The starting design was a nanobody, numbered here sequentially along its chain, set against TusC, a sulfurtransferase complex subunit from Pontibacterium.

Target sequence: MPDKKKVLIINRRAPYGRSNARDSLDVALTCGVFEMPISILFADDGVFQLIGNHQAGDIGQKNLSANLAALPMYDIDQLFVCTESLNTHGLTFDSLEHSATQLDQTAIQQLIQDHDVVLTF

Starting sequence: QVQLVESGGGVVQAGGSLRLSCAASGSIKGFFMLAWYRQAPGNVRRLVAAIIVDFNLYNYEDSVRGRFTISRDNAENTVSLQMNSLKPEDTAIYYCNVLPNPSGDGDLESSWGQGTQVTVSS

Predicted complex (target, then binder):
């Protein structure tokens, strides 16, 4: 079997203001067409990317929600969210609109070590 | 930040060819991914072709495979898209996109050009 490089994307920025969140998902979808194994971790302010796609007036948030919904079509279903980041922002796991697995700090360290390339947005 | 300027767009008859060029202000060798996207009116921006640099991987949207060729020139810091056998459905604004290699600090952002219009008349 040829060695496939495993890519971890870490999203640390909120979905508004800067383009990091949108750029990260564009990259994820692009890597998906190359059939690269992709995992995505939402941490820090990035946890807001998983919150509600129903707010009015933010065209960037609308495009992000559509890209997140498209991920399973590219076999990208390894989504993770940092429990500490949820707690820091006063968010509950049940408030998330997208499926993700909660990880504590130890599991996050293992996730990072399990991947060959880490791209932080 | 990397600055990108696309050129080479225009109006062409179906069956014709165009070569898009993207001039980068930084080194292409320092990028994880180089790509061309396009956006037709009323549609979302979609990937056309990409290079994953360190893995020497090239891929194309199915509808352009065999007709379009993405390439890069490290000496001139350019990314190009050769478009042959053009069809009216290729009409769109074409955008150059690059993602730098990860660094030890700072969060990644893609760089996008302003876009160049390609119009294919029947």
């Amino acid at each position: 079997m040829p060695d496939k490089k495993k890519v971890l994307i870490i999203n640390r920025r909120a979905p508004y203001g800067r383009s990091n969140a949108r750029d990260s998902l564009d990259v994820a979808l692009t890597c998906g067409v190359f059939e690269m194994p992709i995992s995505i971790l939402f941490a820090d302010d990035g946890v807001f990317q998983l919150i509600g796609n129903h707010q009015a007036g933010d065209i960037g948030q609308k495009n992000l929600s559509a890209n997140l919904a498209a991920l399973p079509m590219y076999d990208i279903d390894q989504l993770f969210v940092c429990t500490e980041s949820l707690n820091t922002h006063g968010l509950t796991f049940d408030s998330l609109e997208h499926s993700a697995t909660q990880l504590d700090q130890t599991a996050i360290q293992q996730l990072i070590q399990d991947h060959d390339v880490v791209l932080t947005f | 930040q990397v600055q990108l300027v696309e050129s080479g767009g225009g109006v062409v008859q179906a069956g014709g060819s165009l070569r898009l060029s993207c001039a980068a202000s930084g080194s292409i060798k320092g990028f994880f991914m180089l790509a061309w996207y396009r956006q037709a009116p009323g549609n979302v921006r979609r990937l056309v072709a990409a290079i994953i640099v360190d893995f020497n991987l090239y891929n194309y949207e199915d509808s352009v495979r065999g007709r379009f060729t993405i390439s890069r020139d490290n000496a001139e810091n350019t990314v190009s898209l050769q478009m042959n056998s053009l069809k009216p459905e290729d009409t769109a604004i074409y955008y150059c996109n690059v993602l730098p290699n990860p660094s030890g600090d700072g969060d990644l952002e893609s760089s996008w050009g302003q876009g160049t219009q390609v119009t294919v008349s029947s």

The binder's CDR2 gathered around the target's Phe34, while CDR1 and the framework met target Thr30. CDR3 lay along the target's C-terminal residues, Leu119 to Phe121, and paired its acidic side chains with nearby target arginines. All structures and binding outcomes described here were computed, and none has experimental support.

## Variant 1

In Leu57Gln+Leu99Ala+Asp107Gly, the original leucines rested on target Phe34 (Leu57) and Val27 and Phe121 (Leu99), while Asp107 formed salt bridges with target Arg12 and Arg13. Predicted affinity went down sharply, and no reliable pose emerged. Removing hydrophobic bulk and charge pairing together probably left too little to hold the binder.

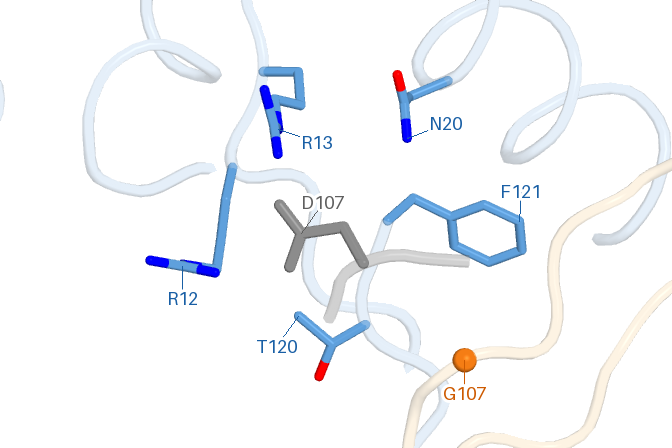
Asp107Gly overlaid on the template pose near target Arg12, Arg13 and Phe121, with the old side chain gray, the new one orange and target residues blue. The close-ups each come from a single predicted structure, whose polar contacts are dashed; the discussion ignores those that don't recur across predictions.

## Variant 2

Phe32Arg+Ile52Leu+Ser110Asp replaced residues touching target Val117 and Leu119, Phe34, and Asp23, respectively. Modelled affinity fell steeply, leaving the binding mode uncertain. An arginine on a nonpolar patch and an aspartate beside target Asp23 were both plausible liabilities.

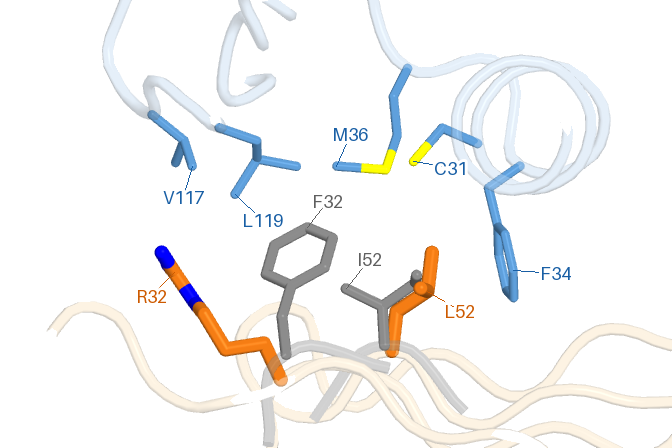
Phe32Arg and Ile52Leu overlaid on the template pose, with target Phe34, Val117 and Leu119.

## Variant 3

Pro102Ile+Asp107Val+Glu109His altered CDR3, where Pro102 lay against target Leu119 and the acidic residues paired with target Arg12, Arg13 and Arg18. The edits greatly lowered predicted binding, and the complex could not be modelled confidently. The salt bridges were probably surrendered without enough packing in return.

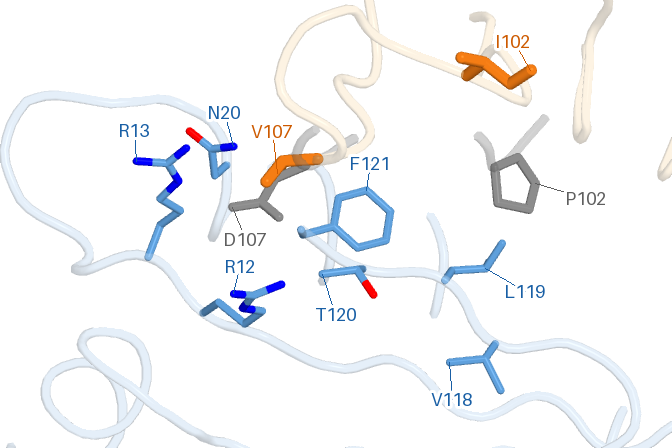
Asp107Val and Pro102Ile near target Arg12, Arg13 and Leu119.

## Variant 4

Phe32Leu+Ile52Tyr+Asn59Leu changed Phe32, on target Val117 and Leu119, and two neighbours of target Phe34, of which Asn59 also hydrogen-bonded to the target's Val33 backbone. With these edits introduced, computed affinity dropped heavily and no dependable pose remained. Tyrosine may have crowded the site, and leucine could not supply the hydrogen bond.

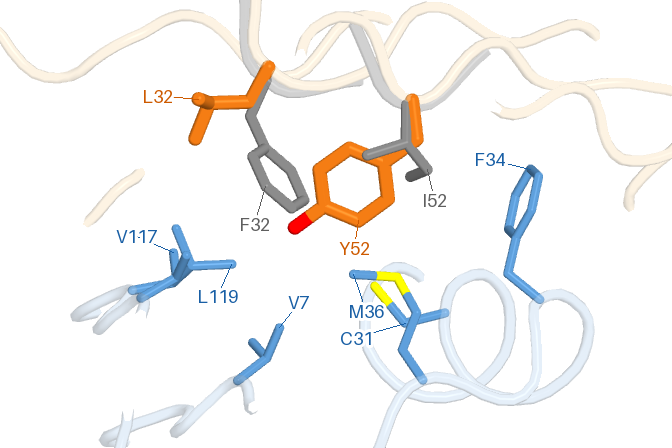
Ile52Tyr and Phe32Leu overlaid on the template pose, with target Phe34, Met36 and Val117.

## Variant 5

Leu34Met+Leu57Glu+Asp107Phe involved a CDR1 residue without stable target contact, the leucine on target Phe34, and the aspartate bridging target Arg12 and Arg13. Affinity was estimated to be higher than that of the template, and this variant took its place.

Glu57 kept the Phe34 contact and added a salt bridge to target Lys4, which the earlier glutamine could not have formed. Phe107 lay against target Arg12, Arg13, Thr120 and Phe121, suggesting that a broad ring could compensate for the lost charge where glycine or valine could not. Binder Met34 stayed off the interface, and Glu109 lost its bridge to target Arg18. No edit's share was isolated.

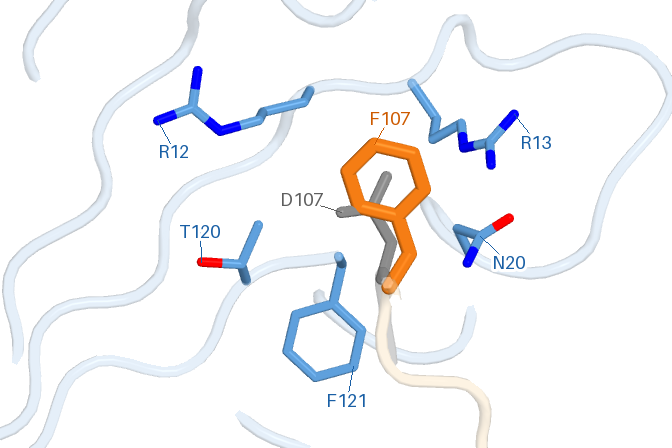
Asp107Phe among target Arg12, Arg13, Thr120 and Phe121.

## Variant 6

Before Phe55Ile+Tyr58Asn+Ser110Thr, Phe55 covered target Lys5, Val7, Met36 and Val117, Tyr58 grazed target Phe34, and Ser110 bonded to target Asp23. Predicted affinity stayed about the same, and the template was retained. Ile55 reached only Met36, but Thr110 added a hydrogen bond to Asp23 and binder Asp54 paired with Lys5, so gains may have offset losses.

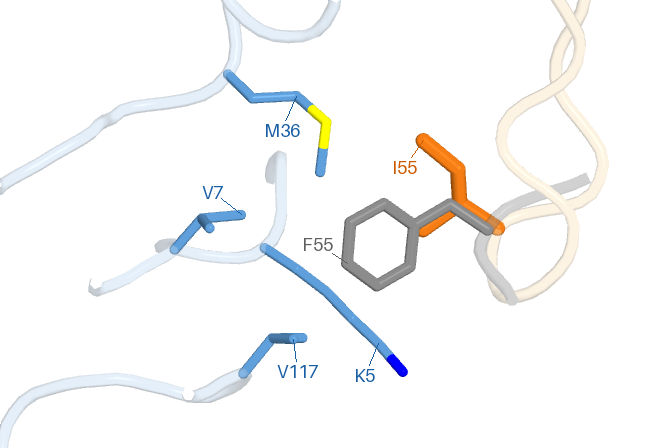
Phe55Ile beside target Lys5, Val7, Met36 and Val117.

## Variant 7

Asn59Arg+Leu99Ile+Ser110His replaced the hydrogen-bond partners of target Val33 and Asp23, along with the leucine on target Val27 and Phe121. Modelled affinity fell markedly. In a shifted pose, Arg59 merely rested on Val33 and Phe34, Ile99 met Val27 and Leu119, and His110 made no lasting contact. Losing the polar anchors may have let the binder slide.

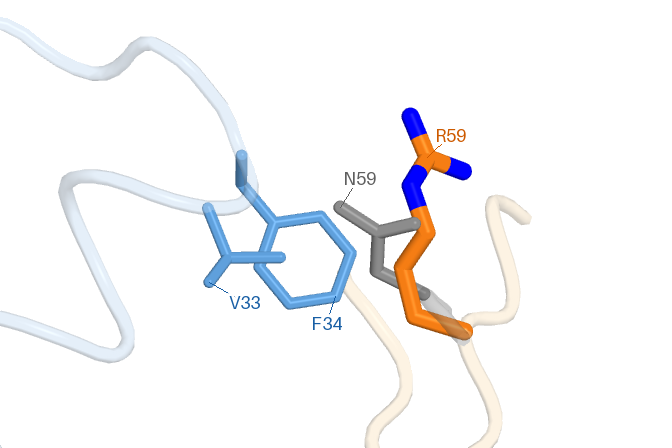
Asn59Arg next to target Val33 and Phe34.

## Variant 8

In Ile52Leu+Tyr58Ile+Gly106Arg, Ile52 had contacted target Phe34 and Met36, whereas Tyr58 and Gly106 only brushed target Phe34 and Thr120, respectively. The edits raised predicted binding and were carried forward.

The pose shifted. Arg106 hydrogen-bonded to the backbone of target Ile112 and His115, lay against Asp116, and paired main chain to main chain with Val118. Leu52 additionally reached target Lys4, while Ile58 stayed peripheral. Arginine's long reach and hydrogen-bond donors suit exposed carbonyls at a helix end, making it the likeliest contributor, though it was not tested alone.

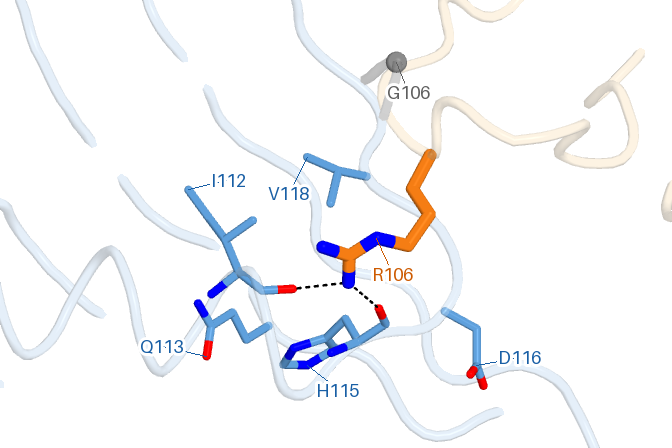
Gly106Arg with target Ile112, His115, Asp116 and Val118, the previous binder overlaid on the new pose.

## Variant 9

Gly30Thr+Pro100Ala+Glu109Arg changed two residues with no persistent target contact and a glutamate that skimmed target Thr120. With these edits, computed affinity fell sharply and the pose became unreliable. Direct contacts did not explain this, although altered loop conformation might.

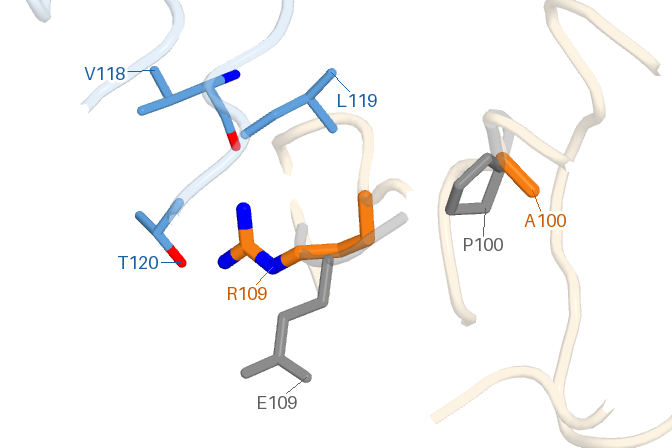
Glu109Arg and Pro100Ala overlaid on the template pose, near target Val118, Leu119 and Thr120.

## Variant 10

Leu99Lys+Arg106Met+Leu108Ile affected the leucine on target Val27 and Leu119, the arginine bonded to target Ile112 and His115, and the leucine whose backbone paired with target Val118 and Thr120. Affinity was estimated to be far below the template's, with no credible pose. Methionine lacks arginine's donors, and lysine probably brought charge into a hydrophobic site.

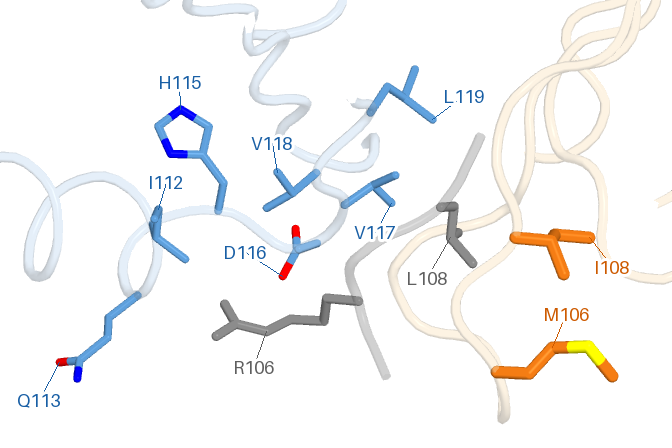
Arg106Met and Leu108Ile overlaid on the template pose, along target Ile112, His115 and Val118.

## Variant 11

Gly30Ser+Leu99Val edited a glycine off the interface and the leucine touching target Val27 and Leu119. Predicted affinity went up, and the variant became the template.

Ser30 made no stable contact, and Val99 kept only Leu119. Binder Leu108 now settled against target Val117 and Leu119, while Phe32 left target Lys5 and Val7. A compact hydrophobic residue may have let CDR3 seat more closely, but serine's contribution could not be separated.

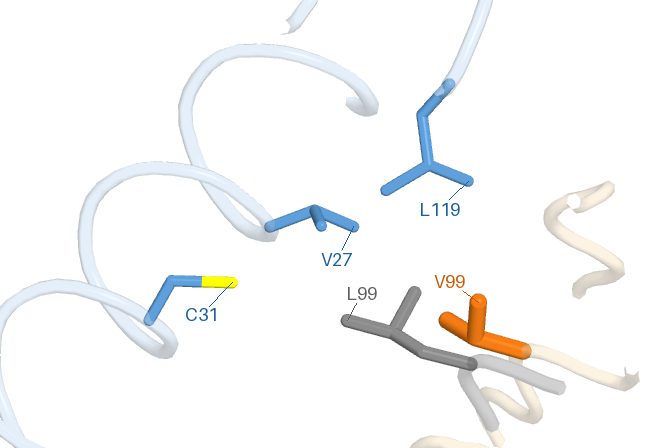
Leu99Val near target Val27, Cys31 and Leu119.

## Variant 12

Leu52Phe+Phe55Asp+Arg106Asp replaced the leucine on target Phe34 and Met36, a phenylalanine now only grazing target Asp3 and Lys4, and the arginine bonded to target Ile112 and His115. Modelled affinity fell steeply, and no trustworthy pose was found. Aspartate at 106 cannot donate to carbonyls and might repel target Asp116, while a ring at 52 may again have been too large.

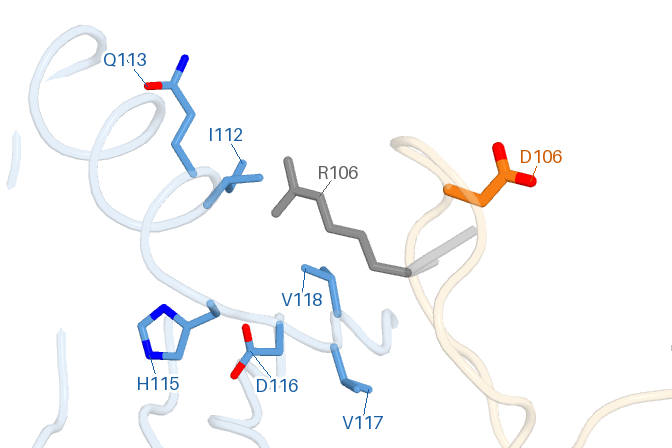
Arg106Asp overlaid on the template pose, beside target Ile112, His115 and Asp116.

## Variant 13

Asn97Ser+Arg106Val changed a marginal neighbour of target Val27 and the same hydrogen-bonding arginine. The edits greatly lowered predicted binding. The binder shifted, Ser97 had no steady partner, and Val106 only brushed target Thr120. Loss of the arginine's bonds was the more probable cause, since Asn97 had offered little contact.

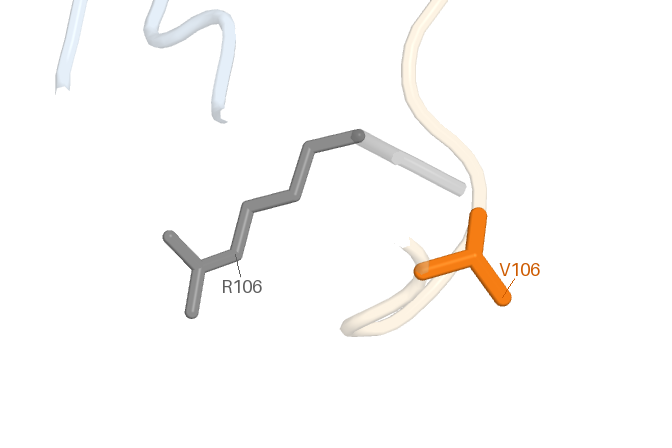
Arg106Val, with the previous binder overlaid on the new pose and no target residue close enough to draw.

## Variant 14

In Ala50Leu+Asp54Asn+Ser110Ala, Ala50 had sat against target Phe34, Asp54 had bridged to target Lys5, and Ser110 had touched target Phe121. With these edits, computed affinity dropped heavily, and the binder could not be placed with confidence. Leucine may have overfilled the space beside Phe34, while asparagine gave up the charge pair.

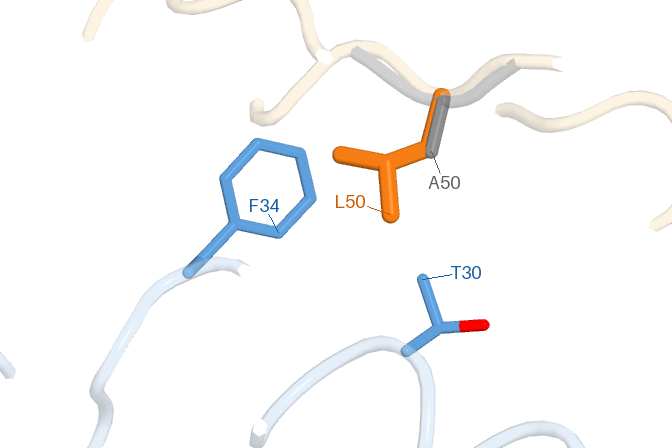
Ala50Leu overlaid on the template pose, with target Thr30 and Phe34.

## Variant 15

Asp105Arg+Ser110Ala changed an aspartate without steady target contact and the serine on target Phe121. Affinity was estimated to be lower than the template's. Arg105 found no partner and Ala110 kept Phe121, but binder Arg106 lost its contacts with target Asp116 and Val118, suggesting an indirect disturbance of the loop. Because a pose survived, Ser110Ala alone probably did not explain the preceding variant's result.

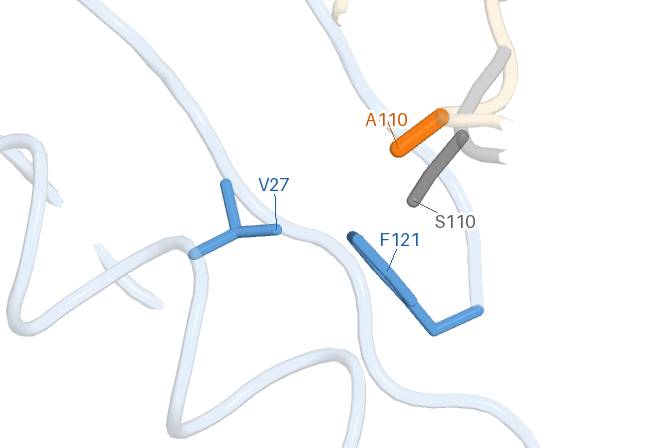
Ser110Ala near target Val27 and Phe121.

## The resulting design

Variant 11 was the best overall, with a confidently modelled interface and far better predicted binding than the starting design. It carried Gly30Ser+Leu34Met+Ile52Leu+Leu57Glu+Tyr58Ile+Leu99Val+Gly106Arg+Asp107Phe.

Final sequence: QVQLVESGGGVVQAGGSLRLSCAASGSIKSFFMMAWYRQAPGNVRRLVAAILVDFNEINYEDSVRGRFTISRDNAENTVSLQMNSLKPEDTAIYYCNVVPNPSGDRFLESSWGQGTQVTVSS

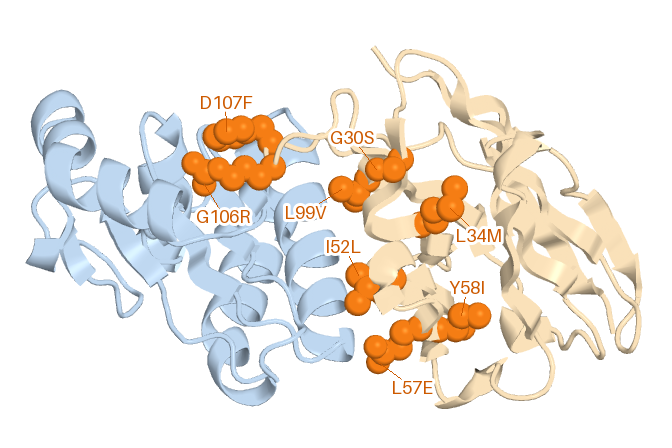
The final complex, with the target pale blue, the binder pale orange and side chains differing from the start as orange spheres.

The predictions favored a CDR3 laid along the target's Val117 to Leu119 strand. This called for arginine at binder position 106 to bond to the target's Ile112 and His115 backbone, an aromatic ring at 107, leucine at 108 and a compact hydrophobic residue at 99. Around target Phe34 and Met36, they favored nonpolar packing from binder Phe32, Met33, a small Ala50 and an aliphatic Leu52, with Asn59 alongside. Acidic residues at 54 and 57 matched target Lys5 and Lys4, while framework Arg45 paired with target Asp23 and Asp26, and Tyr37 bonded to target Thr30.

Although edits were always tested in combination, the predictions argued against replacing Arg106, adding bulk at 50 or a ring at 52, putting charge at 32 or 99, and giving up polar contacts without new packing in return.